A proline sits in a short loop between a helix and a strand of the ribonuclease VapC from the Terrabacteria group. A nanobody is modelled against this loop and the neighboring helices. Nothing here is measured: all structures and binding effects are computational predictions.

Target: MIALVDTGFLYALFDASDMHHKDAVEALQTPGLEPLLPDTVIVELAYLLQARLGHAQMRAYLKDLLTDLVLVSLNPEDLPRINTLLAEYADANLDFVDASIVAMAERLHVRHILTIDRRDFLLIRPKHIQYFTILP

Starting nanobody: QVQLVESGGGLVQAGGSLRLSCVVSGSTLSSNVAGWYRQAPGKQRELVAAINGEGEIEYVDSVKGRFTISKDNAKKTVYLQMNSLKPEDTADYFCNLRDLPGGIRNVWGQGTQVTVSS

Predicted starting complex, target first:
């Protein structure tokens, strides 16, 4: 079971005081789960980790993250699709990182998203499937 | 320090059986996700089977009905019983532990080779 992770999920996993920390840890206990890390998520996560937990903690968590997760990269061919998604979901204020996750999921044929905020992905109707499966 | 040591690989004829073992030191199986992955030459590593702390199990479709994952928490050992082996099962087999009390950390063994001759 391959899944793309979003920023909120990873932040909740790393910050033990986050109200969704236990849910994030439990989701990772799913047997056969293979989380993929979008490179666009790294930028947003690094900002949040530094802002909330400090530079030293940011460096420590990014080192573990980049060692332990399979990275997937944004391709130039994703950008037209991202632009379409941002326009289509403008009223929902879909952000660039979430749009990039949708575009990557379509290109890679991924059905699962690891997120603590189900609302962002339940509204989206991707091209490759009827709807995403959300974890937790 | 968490370490994984695989054993039980070898050469076997098609239709034969092998049992892989993975001994875990420096951690436990009761709260972690353990699994077997395989990598054929020139291919990406793929999941074969996984078992979590509560005993929930997942298999890749190509091994369902032929392979069985199990564990012994007291011996800190994860097993893969491989029956009805096929030449396409030929690969390096790796034990994996997702060490959840320490975060998202993945620990890998060194691997054990399984070769299935036709």
């Amino acid at each position: 079971m391959i899944a793309l992770v979003d920023t909120g999920f990873l932040y909740a996993l790393f910050d033990a005081s986050d109200m969704h920390h236990k849910d994030a840890v439990e989701a990772l206990q799913t047997p056969g789960l293979e989380p993929l890390l979008p490179d666009t998520v790294i930028v947003e996560l690094a900002y949040l980790l530094q802002a909330r937990l400090g530079h030293a903690q940011m460096r420590a968590y990014l080192k573990d993250l980049l060692t332990d997760l399979v990275l997937v990269s944004l391709n130039p061919e994703d950008l037209p699709r991202i632009n379409t998604l941002l326009a289509e979901y403008a009223d929902a204020n879909l952000d660039f990182v979430d749009a990039s996750i949708v575009a990557m999921a379509e290109r890679l044929h991924v059905r699962h998203i690891l997120t603590i905020d189900r609302r962002d992905f339940l509204l989206i109707r991707p091209k490759h499937i009827q709807y995403f499966t959300i974890l937790p | 320090q968490v370490q994984l040591v695989e054993s039980g690989g070898g050469l076997v004829q098609a239709g034969g059986s092998l049992r892989l073992s993975c001994v875990v030191s420096g951690s436990t199986l009761s709260s972690n996700v353990a699994g077997w992955y395989r990598q054929a030459p020139g291919k990406q590593r793929e999941l074969v089977a996984a078992i979590n702390g509560e005993g929930e199990i997942e298999y890749v479709d190509s091994v369902k009905g032929r392979f069985t994952i199990s564990k012994d928490n007291a011996k800190k050992t994860v097993y893969l019983q491989m029956n009805s082996l096929k030449p396409e099962d030929t690969a390096d087999y790796f034990c994996n532990l997702r060490d959840l009390p320490g975060g998202i950390r993945n620990v890998w063994g060194q691997g054990t080779q399984v070769t299935v001759s036709s």

Numbering runs sequentially along each chain, with no antibody scheme. The binder's CDR2 meets that proline, the target's Pro31, while CDR3 reaches Leu13, Leu28 and Leu69. Every mutation is in the binder, and each variant is made from and compared with the best design so far.

## I104A

Ile104 in CDR3 rests against the target's Leu13, Leu28 and Leu69. True or false: I104A is predicted to cost some binding? True, and the starting design stays. The variant cannot be placed reliably, probably because alanine is too small to cover this hydrophobic patch.

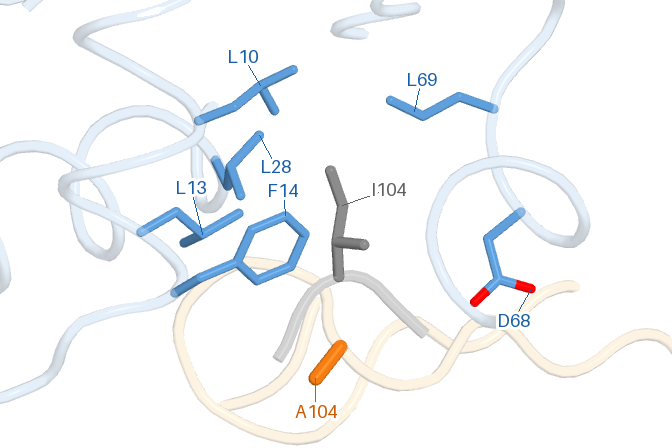
I104A laid onto the earlier pose, with the old side chain gray, the new one orange and target residues, including Leu13, Leu28 and Leu69, blue. Only one of the repeated predictions is pictured each time, with dashes for its possible hydrogen bonds; some don't hold up in repeat predictions, and the text doesn't count them.

## P101D

Pro101 in CDR3 has no lasting contact with the target. Does P101D improve predicted recognition? Yes, greatly, and it is carried forward. Aspartate makes no lasting contact either, so contacts do not explain the gain. Replacing a rigid proline may let the loop settle differently.

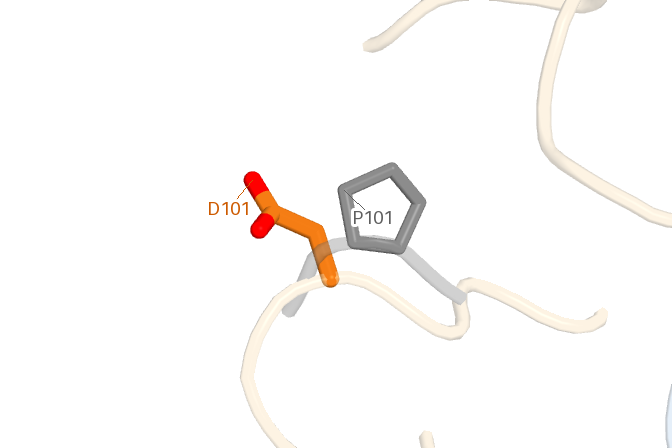
P101D, with no target residue close enough to draw.

## G102D

Gly102 in CDR3 only grazes the target's Tyr61. Is G102D predicted to be better, worse or a tie? Better, and it joins the best design so far. Asp102 hydrogen-bonds to Tyr61, which likely outweighs the binder's Arg105 no longer resting against the target's Asp68.

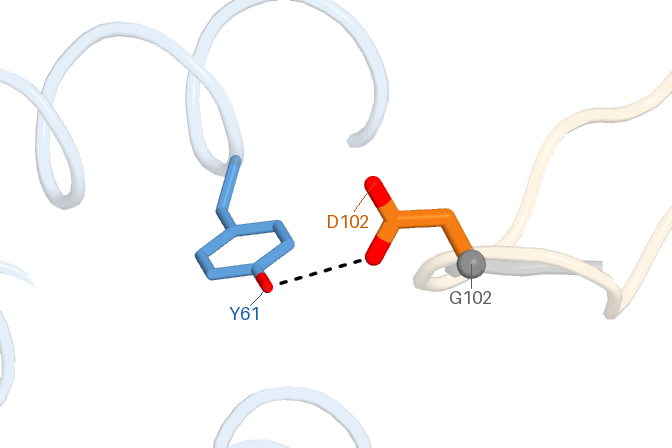
G102D beside the target's Tyr61.

## D102P

D102P replaces that aspartate, the hydrogen-bond partner of Tyr61. What is the call: keep, cut or indifferent? Cut, as predicted binding worsens sharply. Proline loses touch with the target, although Arg105 returns to Asp68. Its ring cannot supply the hydrogen bond and may also constrain the loop.

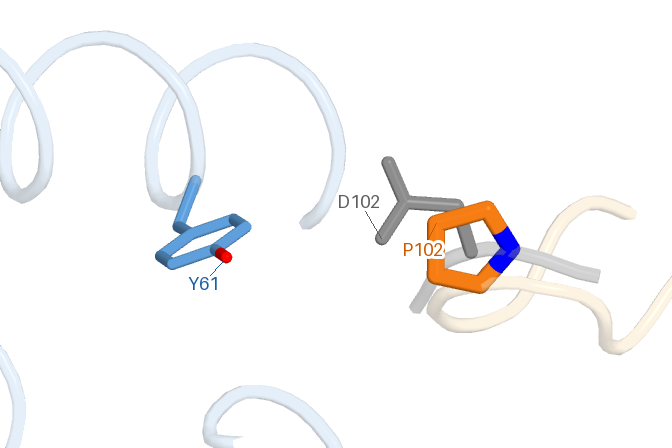
D102P beside the target's Tyr61.

## D102L

D102L puts leucine in place of the same Tyr61-bonded aspartate. What does it do to predicted affinity? It lowers it greatly, so Asp102 stays. Leucine finds no stable contact, and Arg105 again leans on Asp68. With proline and leucine both failing, a polar partner for Tyr61 seems to be what counts.

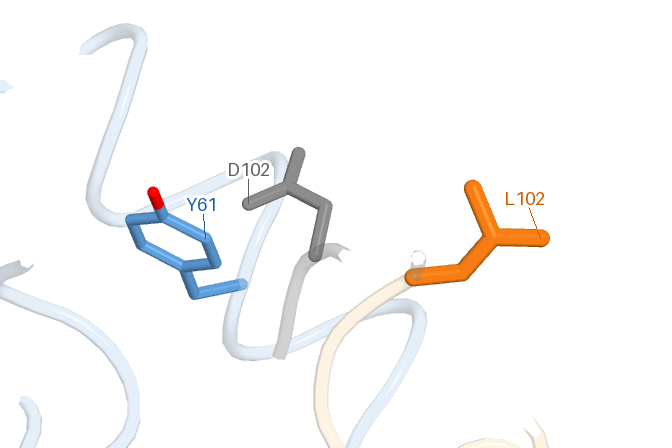
D102L beside the target's Tyr61.

## L100S and G103I

In CDR3, Leu100 lies against the target's Leu28 and Gln29, and Gly103 brushes Leu13 and Phe14. True or false: L100S with G103I would weaken modelled binding? True, severely, and both are dropped. No dependable binding position emerges. Serine may give up useful hydrophobic contact, or isoleucine may crowd the loop, but the pair cannot separate these effects.

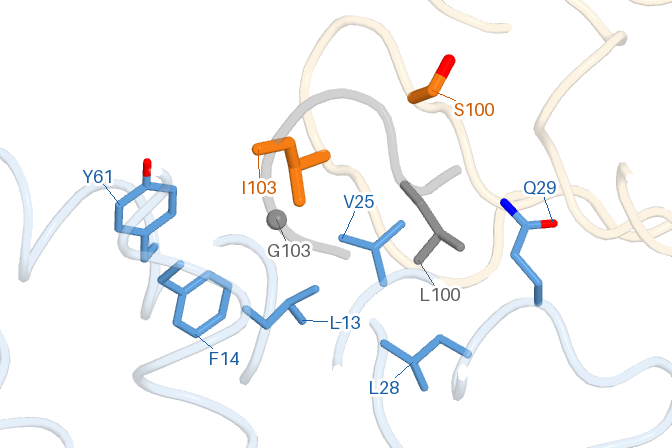
L100S and G103I laid onto the earlier pose, near the target's Leu13, Phe14, Leu28 and Gln29.

## R98Y and G103W

Arg98 in CDR3 hydrogen-bonds to the target backbone at Leu28 and Leu33 and lies along Leu28, while Gly103 skims Leu13 and Phe14. Does R98Y with G103W improve computed recognition? No, it worsens greatly, and neither is kept.

The binder docks differently. Tyr98 meets the target's Phe14, Ala60 and Tyr61 and hydrogen-bonds to Asp64, while Trp103 meets Leu28 and Asp68. These contacts apparently cannot replace the original arrangement, though neither mutation can be blamed alone.

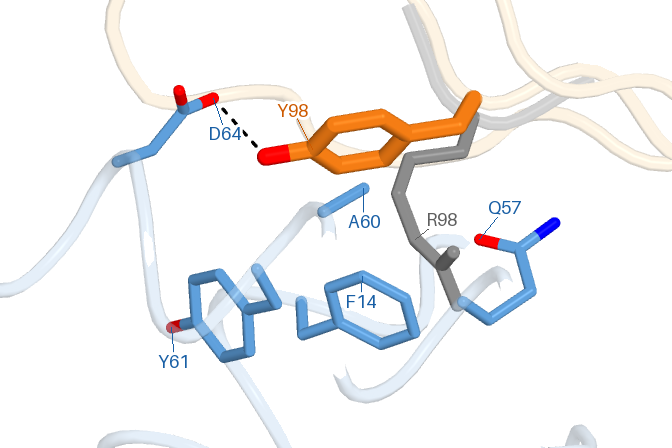
R98Y, with the old binder laid onto the new pose, near the target's Phe14, Ala60, Tyr61 and Asp64.

## E54G and E58Y

In CDR2, Glu54 has no persistent target contact, and Glu58 lies against the target's Pro31 and Gly32. Is E54G with E58Y better, worse or a tie in the prediction? Better, and both are carried forward.

Gly54 stays out of contact, and Tyr58 covers the same loop residues. The binder's framework Leu47 gains contact with the target's Glu34, while Asn52 stops leaning on Pro31. An aromatic ring plausibly suits proline, and shedding negative charge may help near Glu34, but neither mutation is tested alone.

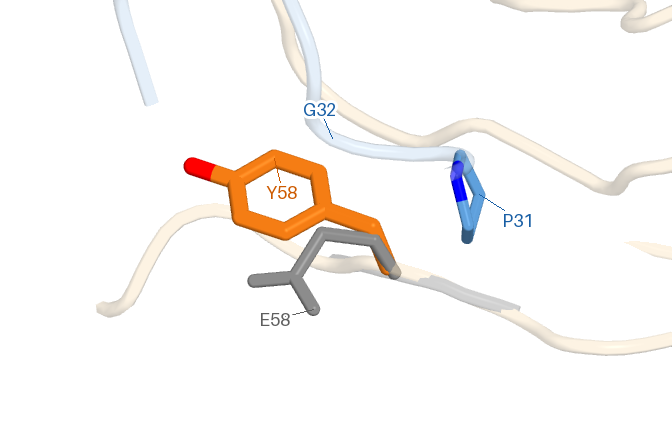
E58Y beside the target's Pro31 and Gly32.

## N52D

Asn52 in CDR2 hydrogen-bonds to the backbone of the target's Gln29. Should N52D be kept, cut or met with indifference? Cut, because predicted binding falls steeply.

Asp52 merely rests against Pro31. The binder also loses Gly53's backbone hydrogen bond to Gln29 and Arg105's salt bridge to Asp64. Asparagine's amide can donate a hydrogen bond to a backbone carbonyl and aspartate normally cannot, which likely explains the loss.

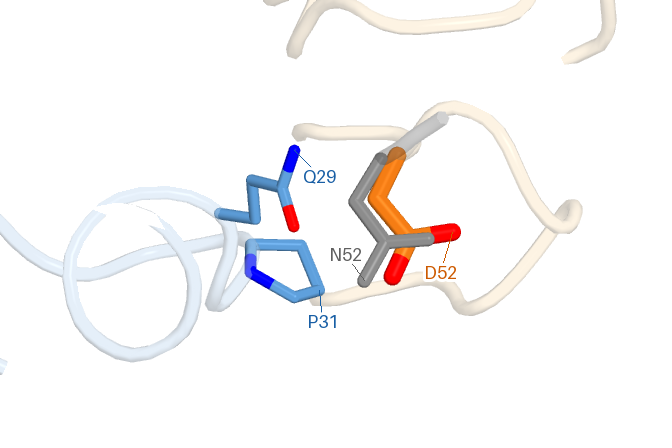
N52D beside the target's Gln29 and Pro31.

## I57Y

Ile57 in CDR2 only brushes the target's Pro31. What does I57Y do to predicted affinity? It leaves it about unchanged, so Ile57 stays. Tyrosine is just as marginal to Pro31, suggesting that this position contributes little. Arg105's salt bridge to Asp64 disappears without evident cost.

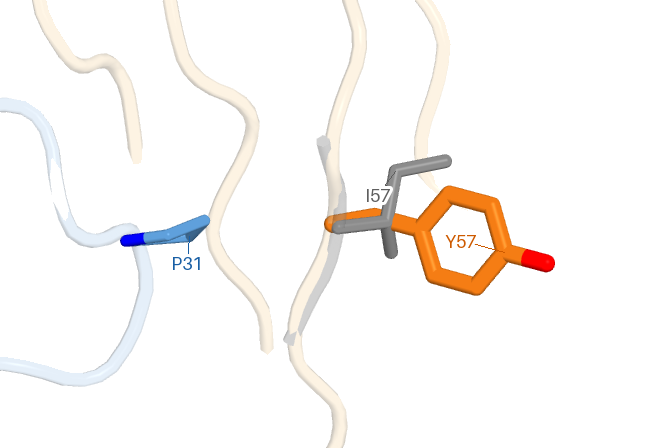
I57Y beside the target's Pro31.

## N32Q

Asn32 in CDR1 lightly touches the target's Gln29. True or false: N32Q is expected to cost some binding? True, and it is discarded. Glutamine holds no contact, and Arg105 stops resting against Asp64. The longer amide may fit less well, though these small changes explain little.

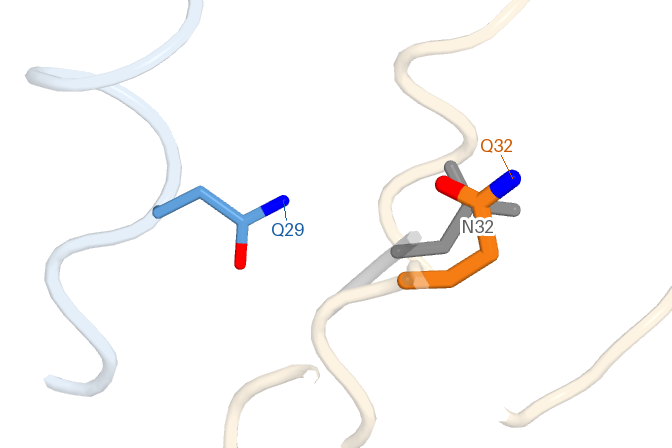
N32Q beside the target's Gln29.

## L100I and G103S

Leu100 sits against the target's Leu28 and Gln29, and Gly103 grazes Leu13 and Phe14. Does L100I with G103S improve predicted recognition? No, it becomes far worse, and the pair is dropped.

The binder shifts, neither new residue holds a contact, and the backbone hydrogen bonds from its Ser31 and Gly53 to Gln29 vanish. Every pair that replaces Gly103 has fared badly, hinting that there is little room there, but another mutation always comes along.

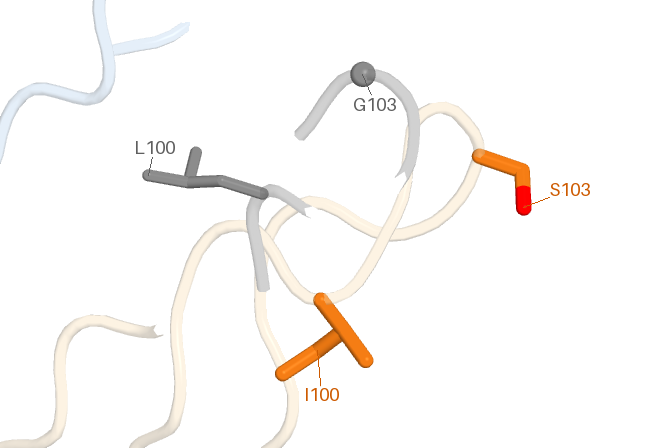
L100I and G103S, with the old binder laid onto the new pose and no target residue close enough to draw.

## I104M

I104M changes the isoleucine that touches the target's Leu13, Leu28 and Leu69. Is it predicted to be better, worse or a tie? A tie, so Ile104 remains. Methionine keeps Leu28 and Leu69 and trades Leu13 for Asp68, and the binder's Asn106 gains a backbone hydrogen bond to Asp68. Another sizeable hydrophobic side chain seems to serve equally well.

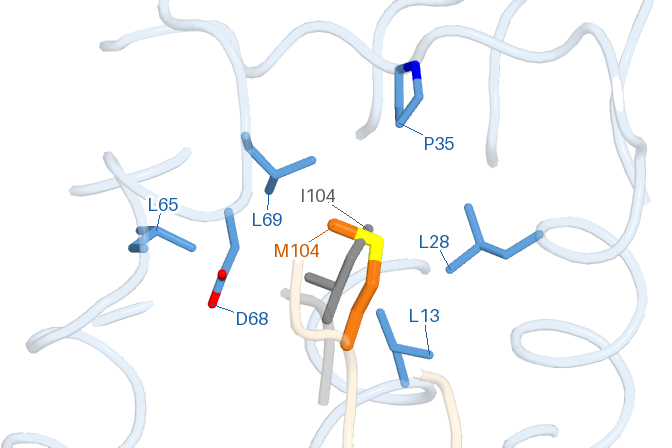
I104M among target residues including Leu13, Leu28, Asp68 and Leu69.

## R98V

R98V replaces the arginine that lies along the target's Leu28 and bonds to the backbone of Leu28 and Leu33. Keep, cut or indifferent? Cut, as modelled binding is far weaker. Valine makes no lasting contact, and Arg105 no longer rests against Asp64. This lone mutation suggests that arginine's reach and hydrogen-bond donors are what the position needs.

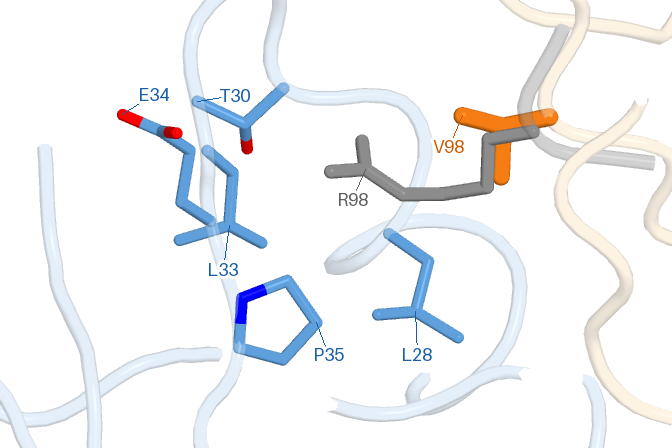
R98V near the target's Leu28 and Leu33.

## R105K

Arg105 in CDR3 lies against the target's Asp64 and forms salt bridges with Asp64 and Asp68. What does R105K do to computed affinity? Very little, and Arg105 stays. Lysine keeps the contact and salt bridge with Asp64 but not the bridge to Asp68. Either positive side chain appears adequate.

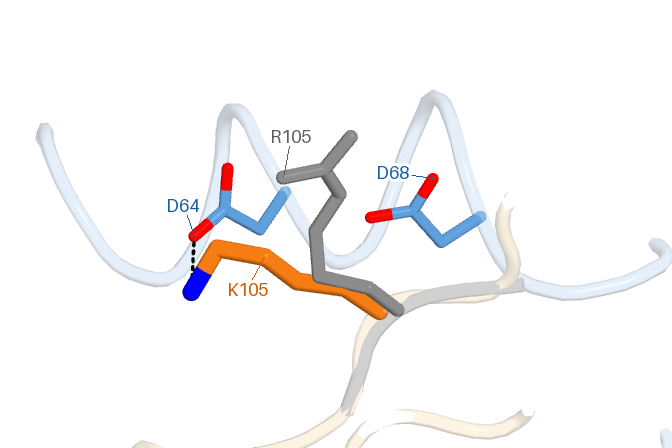
R105K beside the target's Asp64 and Asp68.

## I104R

I104R puts arginine where isoleucine meets the target's Leu13, Leu28 and Leu69. True or false: this would reduce predicted binding? True, by a wide margin, so Ile104 is retained. The binder takes up another position, with Arg104 out of stable contact. A charge is probably costly to bury among leucines that accept isoleucine or methionine.

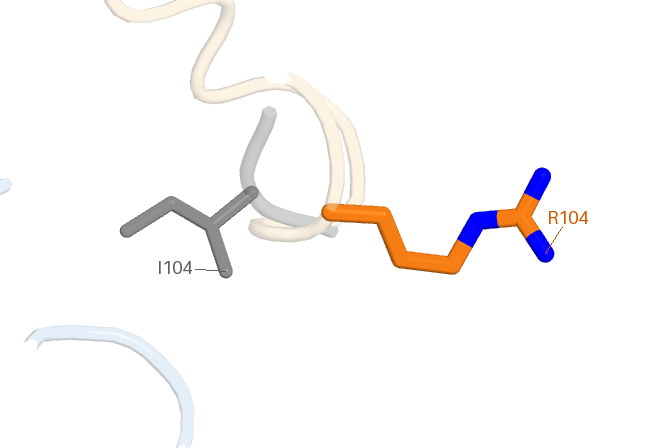
I104R, with the old binder laid onto the new pose and no target residue close enough to draw.

## S31Q

The binder's Ser31 in CDR1 hydrogen-bonds through its backbone to the target's Gln29. Does S31Q improve predicted recognition? No, it is essentially unaffected, and Ser31 stays. Glutamine keeps the same bond, presumably because the backbone makes it whichever side chain is attached.

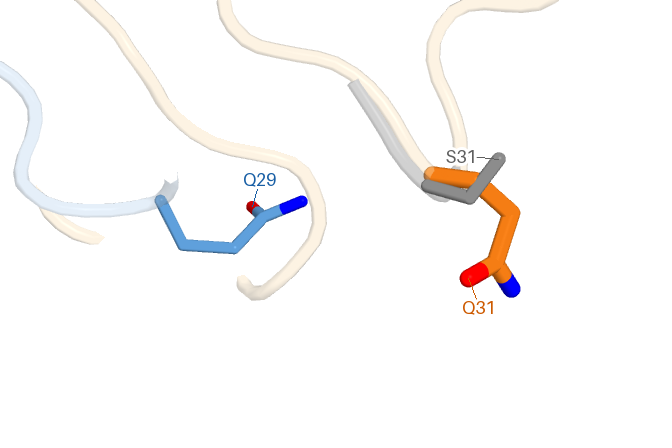
S31Q beside the target's Gln29.

## What this target wants

The best design overall carries E54G, E58Y, P101D and G102D. It is predicted to bind far better than the start, with a confidently modelled interface.

Final nanobody: QVQLVESGGGLVQAGGSLRLSCVVSGSTLSSNVAGWYRQAPGKQRELVAAINGGGEIYYVDSVKGRFTISKDNAKKTVYLQMNSLKPEDTADYFCNLRDLDDGIRNVWGQGTQVTVSS

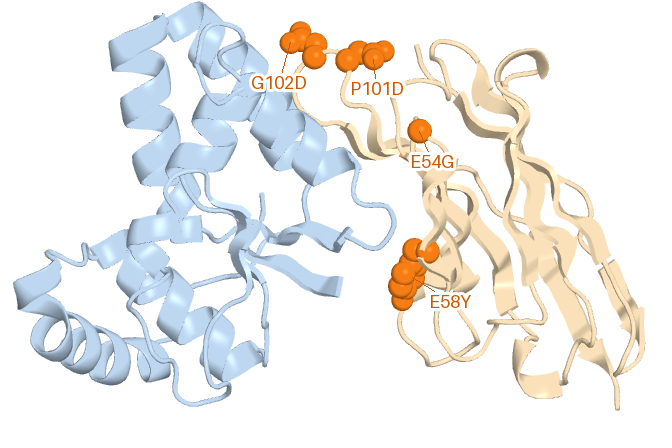
The final complex, with the target pale blue, the binder pale orange and side chains that differ from the start as orange spheres.

The predictions favor a sizeable hydrophobic side chain, isoleucine or methionine, at binder position 104 against the target's leucine patch. They favor hydrogen-bond donors facing the target's backbone: Arg98 for Leu28 and Leu33, and Asn52 for Gln29. Asp102 suits the target's Tyr61, and aspartate beats proline at 101 for reasons the contacts do not reveal. Tyr58 over the target's Pro31 is favored together with Gly54.

Binder positions 31 and 57 tolerate the changes tried, and 105 accepts arginine or lysine. The predictions disfavor alanine or arginine at 104, valine at 98, aspartate at 52, proline or leucine at 102, and glutamine at 32. Leu100 and Gly103 look safest left alone, though that evidence comes only from paired mutations.